Student: The target is an ATP-binding protein from Nitrospirota, possibly just one domain of it. Where is the site?

Tutor: It is mostly helical, with a charged patch and a hydrophobic one. Every structure and outcome here is computed, not measured.

Student: The target sequence is MKETLLEIPSHPKYLSVVRSVIKKLCEIFNVEDSITEDLKLAVDEACTNIIRHAYRDDFTRKISIRLRVSRRRFQAIIEDDGEQTPEQALRGRDLDDVRPGGLGMHFIKKTFDEVRYERHKDINRLTLSREL

The starting nanobody is EVQLQESGGGLVQAGGSLRLSCAASGSISSLYGMGWYRQAPGKQREVVAVIMGTSFTFYVDSVKGRFTISRDNAKNTVYLQMNSLKPEDTAVYYCNVRDMDKGYKQEWGKGTLVTVSS

In silico complex, binder last:
């Protein structure tokens, strides 16, 4: 399967480029609109987490995004060279905690069948996969 | 900049119902997270209900079965239907939205007061 590779600066204003590419790839493979919207949102949330937490709002870094889309599967592989995400943050906030914020990881896990996080040397890799 | 206008608050007796509305206007491209939070006097602001995307809704346990969050994307409006209201629901209710083109920055409304009398 061929992939589309994006490398963007670690600034929120470039996330619209990622969303546009996802939208077009999903259109090519006739992915349902509601699913396409959730995929765009979940990948955007993942990149936002990298900017805020892995890079601590350092907007001079880069995020690598590999997109593999077919009629049956969507996969995003998102890499950064920032700080490793703690395991507690990968679980998301406790849903009994009534304070604002922290629901983004739960949305990501609702959107994707597989959420895998790995660190190799100085590269963090988040793999997001779902059947279509 | 996104502007939020909450409405629908007021005084109601216990057991009654209210419907809150929050209309978003201004520089909006795509709202992805919408929610209602509340703050009672002397307490921290807490989540009440949130919609993210098309497939995720969340309710705090104290309102499950009584409150329903919904949205109208054509009007950029989020609603909170509040049934079987209790005095403990008395608070200022705040609308919160996130626009995809604004990254992780959230926008907050000014709040609408809900008072539930016994």
């Amino acid at each position: 399967m061929k992939e589309t590779l994006l490398e963007i600066p670690s600034h929120p204003k470039y996330l619209s480029v990622v969303r546009s590419v996802i939208k077009k790839l999903c259109e090519i493979f006739n992915v349902e609109d509601s699913i396409t919207e959730d995929l765009k949102l979940a990948v955007d949330e993942a990149c936002t987490n990298i900017i805020r937490h892995a890079y601590r709002d350092d907007f001079t870094r880069k995020i690598s995004i590999r997109l593999r889309v077919s009629r049956r599967r969507f996969q995003a592989i998102i890499e950064d060279d920032g700080e490793q995400t703690p395991e507690q943050a990968l679980r998301g906030r406790d849903l009994d905690d009534v304070r604002p914020g922290g629901l983004g990881m739960h949305f990501i896990k609702k959107t994707f069948d597989e959420v895998r996080y790995e660190r190799h040397k100085d590269i963090n890799r988040l793999t997001l996969s779902r059947e279509l | 900049e996104v502007q939020l206008q909450e409405s629908g608050g007021g005084l109601v007796q216990a057991g009654g119902s209210l419907r809150l509305s929050c209309a978003a206007s201004g520089s909006i491209s795509s709202l992805y997270g919408m929610g209602w939070y509340r703050q009672a006097p002397g307490k921290q602001r807490e989540v009440v209900a949130v919609i993210m995307g098309t497939s995720f809704t969340f309710y705090v346990d104290s309102v499950k079965g009584r409150f329903t969050i919904s949205r109208d994307n054509a009007k950029n409006t989020v609603y909170l239907q509040m049934n079987s209201l209790k005095p403990e629901d008395t608070a200022v209710y705040y609308c919160n939205v996130r626009d995809m083109d604004k990254g992780y920055k959230q926008e907050w409304g000014k709040g609408t007061l809900v008072t539930v009398s016994s």

Numbering runs sequentially along each chain, and mutations are always the binder's. We begin with M100N and G103L in CDR3. M100 lies against the target's R19 and L41, while G103 grazes its P12.

Tutor: The prediction is about level, so the start remains the running best. N100 hydrogen-bonds to target D44, and the new leucine meets target P12, T48 and F59. Gains and losses may cancel.

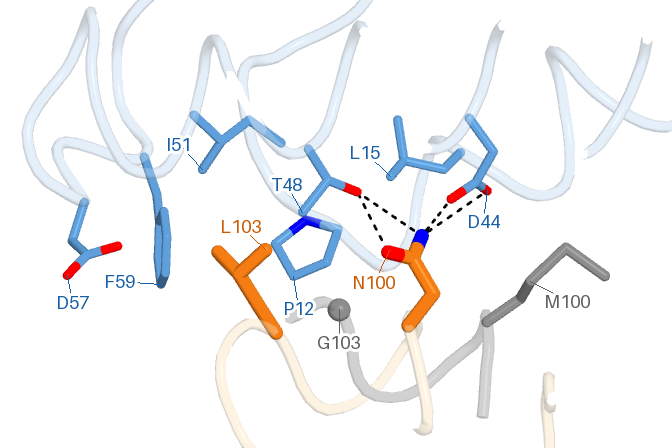
M100N and G103L near target P12, D44 and T48, with old side chains gray, new ones orange and target residues blue. The close-ups each come from a single predicted structure, whose polar contacts are dashed; the text goes by what most predictions agree on, which may be fewer bonds.

Student: What about G53L with R98K? G53, in CDR2, brushes target D38, L41 and F107. R98, in CDR3, forms a salt bridge with target E45.

Tutor: The pair comes out far behind in the prediction, with no reliable pose. Leucine may not fit, or lysine may bridge less well.

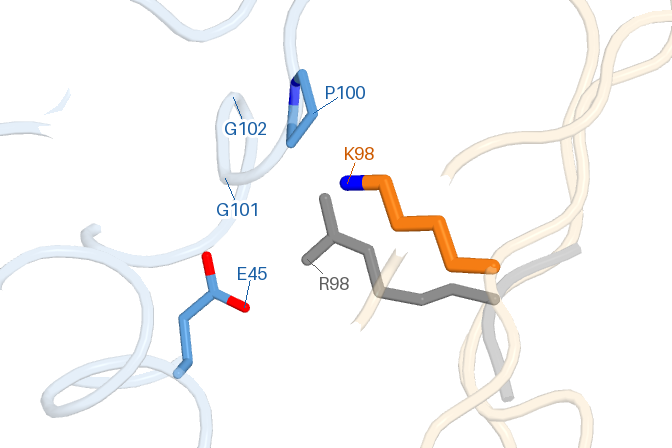
R98K near target E45 and P100.

Student: V50S and T54I, in CDR2? V50 contacts target L103, and T54 hydrogen-bonds to target S34 and D38.

Tutor: The modelled interface deteriorates sharply, and its geometry is uncertain. Losing a hydrophobic contact and a hydrogen-bonding hydroxyl together could explain it.

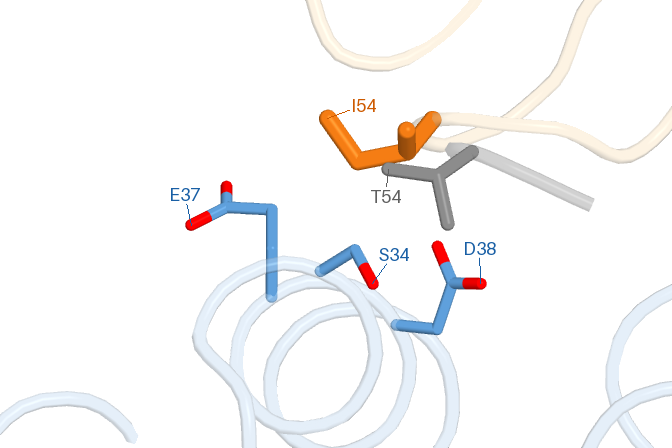
T54I near target S34, E37 and D38.

Student: D101E and Y104V, in CDR3? D101 pairs with target R19. Y104 rests on target T48 and R52 and hydrogen-bonds to its D57.

Tutor: This design is less likely to bind, by the model. The salt bridge and packing partners remain, but valine cannot make the D57 bond, a possible cause.

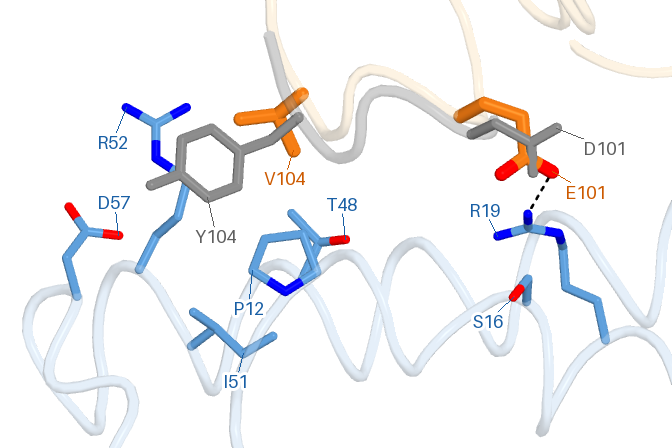
Y104V and D101E near target R19, T48, R52 and D57.

Student: And T54I with S55T? Both original residues hydrogen-bond to target D38 through side chain and backbone.

Tutor: That is predicted to impair binding. Each keeps just one of those bonds, probably holding the aspartate less well. A pose survives, hinting that V50S contributed to the earlier collapse.

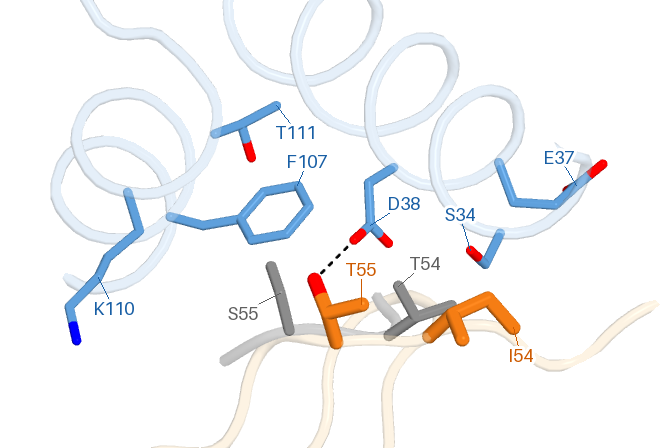
T54I and S55T near target S34, E37 and D38.

Student: Y32R and G33T are in CDR1. Y32 touches target L41 and hydrogen-bonds to its E45, while G33 has no stable contact.

Tutor: The modelled interface improves, and both mutations enter the running best. R32 keeps L41 and forms a salt bridge with target E37, though near its K40. T33 skims L41 and E45. Binder M52, R98 and M100 also gain contacts, so the benefit may be partly indirect.

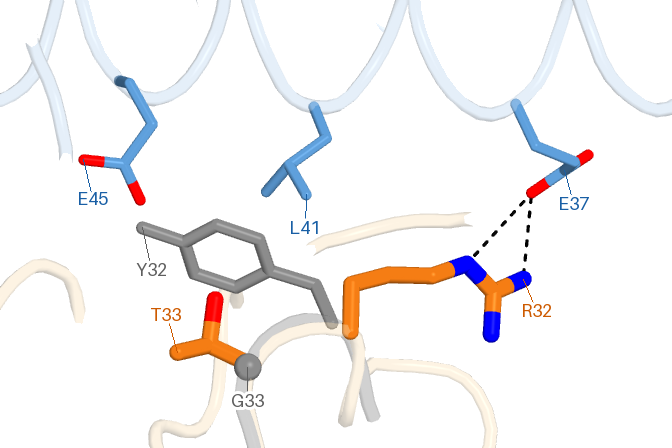
Y32R and G33T near target E37, L41 and E45.

Student: G53P with F56L? The glycine sits close to target D38, and F56, also in CDR2, lies against target H106, F107 and K110.

Tutor: Predicted binding is badly impaired, with no trustworthy pose. Proline may distort the loop, and leucine offers less surface than the ring.

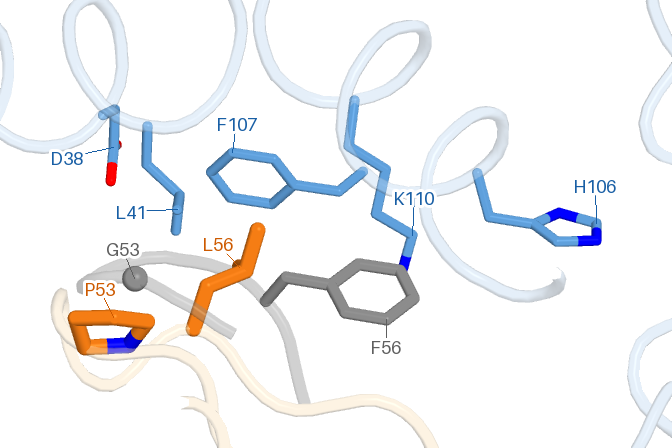
F56L and G53P near target D38, H106, F107 and K110.

Student: S55G and G103N? S55 bonds to target D38, and G103 just reaches target P12.

Tutor: They fall far behind in the prediction, and the binder cannot be placed confidently. Glycine may loosen CDR2, but the cause is unresolved.

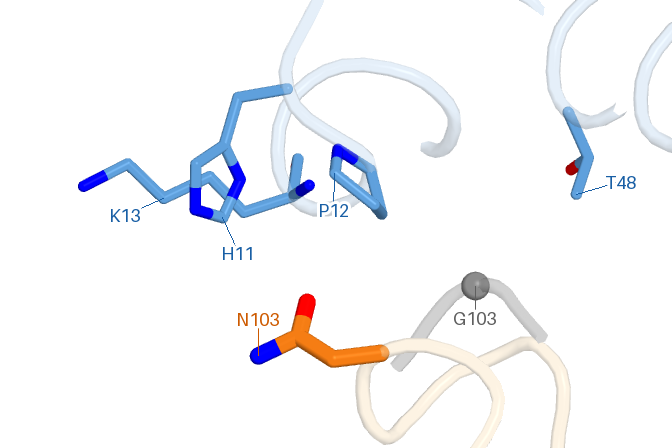
G103N near target P12 and T48.

Student: D101S and Y104F alter the partners of target R19 and D57. What happens?

Tutor: The modelled interface deteriorates. F104 packs against target P12, T48, I51 and R52, but the D57 bond is gone and S101 hardly reaches R19. Packing apparently fails to replace those polar links.

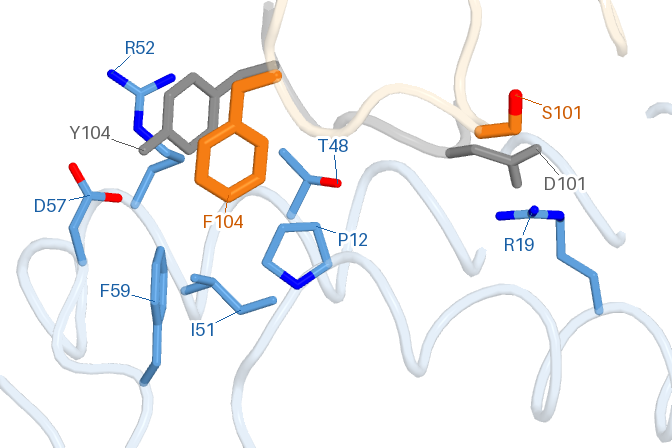
Y104F and D101S near target R19, T48, R52 and D57.

Student: R32Q, G53L and R98S together? The arginines pair with target E37 and E45, respectively, and G53 brushes its D38.

Tutor: By the model, this is much less likely to bind, and no dependable pose emerges. Two positive charges leave an acidic surface as position 53 grows, and either change could matter.

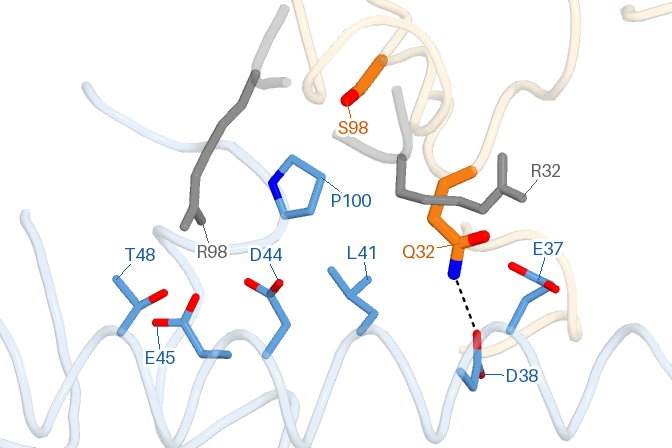
R32Q and R98S near target E37 and E45.

Student: Y104Q with Q106M, in CDR3? Y104 contacts target T48, R52 and D57, while Q106 has no steady partner.

Tutor: These come out ahead in the prediction and join the running best. Q104 hydrogen-bonds to target D44 and E45, and the backbones of binder 103 and 104 bond to target R52. M106 meets target P100. The new polar network and packing plausibly outweigh R32 losing its salt bridge.

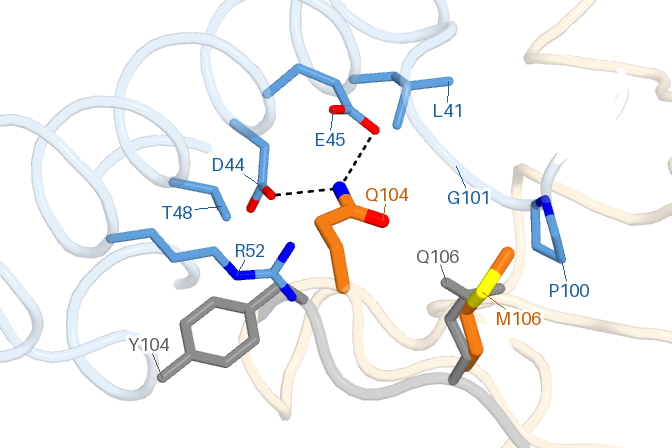
Y104Q and Q106M near target D44, E45, R52 and P100.

Student: G53S and D101E? The glycine lightly touches target D38, L41 and F107, and the aspartate pairs with target R19.

Tutor: The modelled interface deteriorates greatly. S53 bonds to D38 and E101 keeps the bridge, but the pose shifts, losing packing on target S34, V98 and L103. Even serine may be too large here.

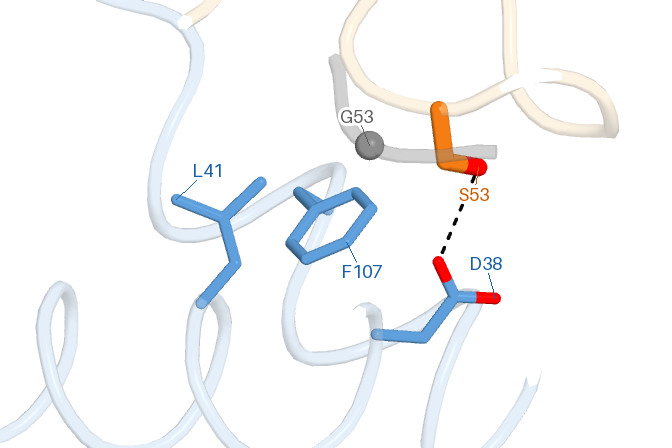
G53S near target D38, L41 and F107.

Student: G53D and F56V? These residues face target D38 and the patch around target F107, respectively.

Tutor: They are predicted to impair binding severely, leaving no credible pose. Aspartate could crowd and repel D38, while valine covers little of the patch.

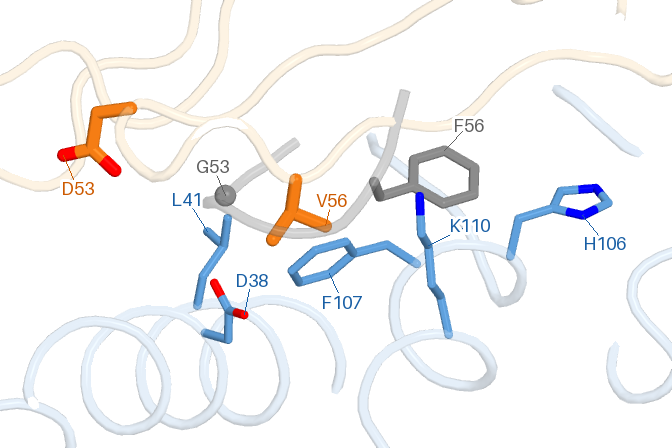
F56V and G53D near target D38, H106 and F107.

Student: What of F56L and F58L? F56 covers target H106, F107 and K110, and its CDR2 neighbour F58 covers target L95 and L103.

Tutor: The design lands far behind in the prediction. L56 loses H106, L58 trades L103 for H106, and framework contacts with target V98 and P100 drop away. This surface seems to need more than hydrophobicity, perhaps broad rings.

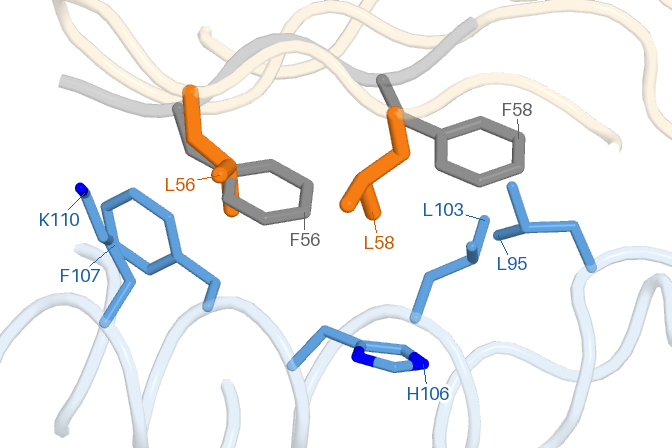
F56L and F58L near target L95, L103, H106 and F107.

Student: S55Q and M100N? S55 bonds to target D38, and M100 spans target R19, L41 and D44.

Tutor: Binding becomes less likely, by the model. Both new amides barely reach those partners, suggesting that contacts are lost without replacement.

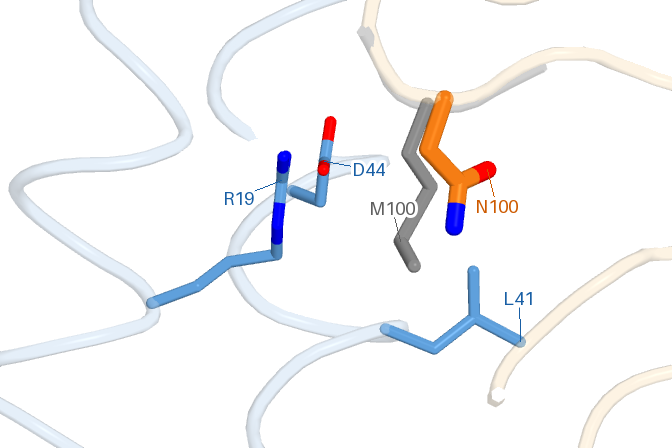
M100N near target R19, L41 and D44.

Student: S55A with G103Q? The serine bonds to target D38, and the glycine's backbone to target R52.

Tutor: This pair is predicted to impair binding. A55 bonds to D38 through its backbone and touches target F107. Q103 reaches target P12, but binder 103 and 104 both lose their R52 bonds, so CDR3 may sit less well.

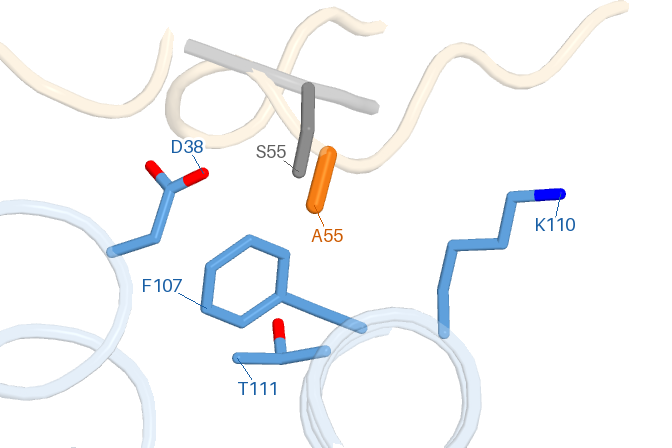
S55A near target D38 and F107.

Student: R32K, M34L and S55F? R32 rests on target L41, M34 in CDR1 has no steady contact, and S55 bonds to target D38.

Tutor: The prediction puts this step ahead, making it the running best. K32 keeps L41, and L34 still has no stable partner. F55 gives up the hydrogen bond but packs against target D38, F107, K110 and T111. That broad contact may repay the loss, though the three mutations are never separated.

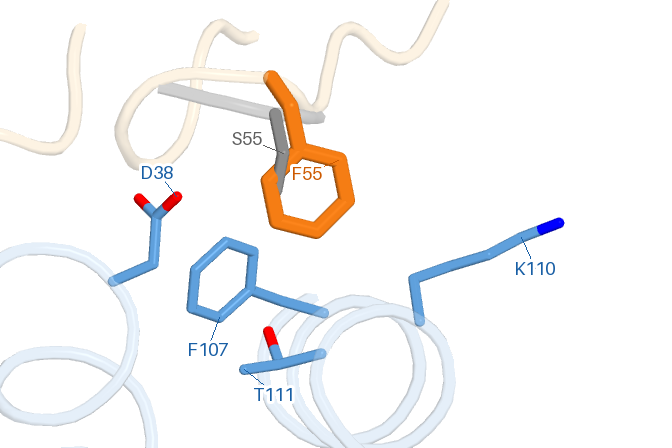
S55F near target D38, F107, K110 and T111.

Student: Which design is best overall?

Tutor: That one, carrying Y32K, G33T, M34L, S55F, Y104Q and Q106M. It comes out far ahead of the start in the prediction, with a confidently modelled interface.

Its sequence is EVQLQESGGGLVQAGGSLRLSCAASGSISSLKTLGWYRQAPGKQREVVAVIMGTFFTFYVDSVKGRFTISRDNAKNTVYLQMNSLKPEDTAVYYCNVRDMDKGQKMEWGKGTLVTVSS

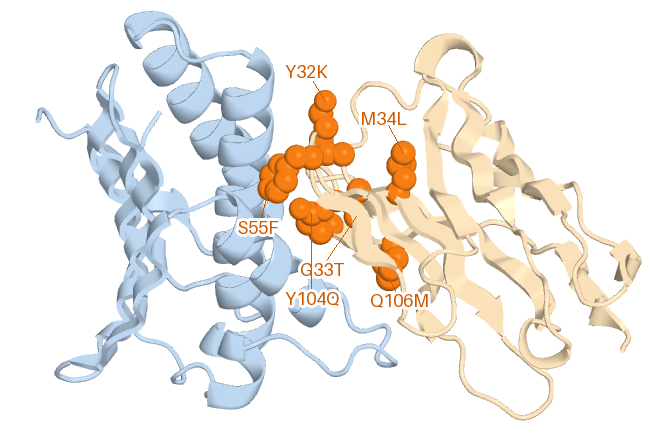
The final complex, with the target pale blue, the binder pale orange and side chains that differ from the start as orange spheres.

Student: So what does this target want from a binder?

Tutor: The predictions favor hydrophobic CDR2 side chains, with phenylalanines at 55, 56 and 58, plus V50 and M52, over the target's L95, L103, H106, F107 and K110. They favor T54 bonding to target D38, and a long side chain at 32 against target L41. In CDR3, they favor R98 and D101 opposite target E45 and R19, methionine at 100, and glutamine at 104 for target D44 and E45.

They disfavor replacing G53, shrinking the rings at 56 and 58, or dropping the serine bond at 55 without broad packing in return. Since mutations always come in groups, each single-position preference remains an inference.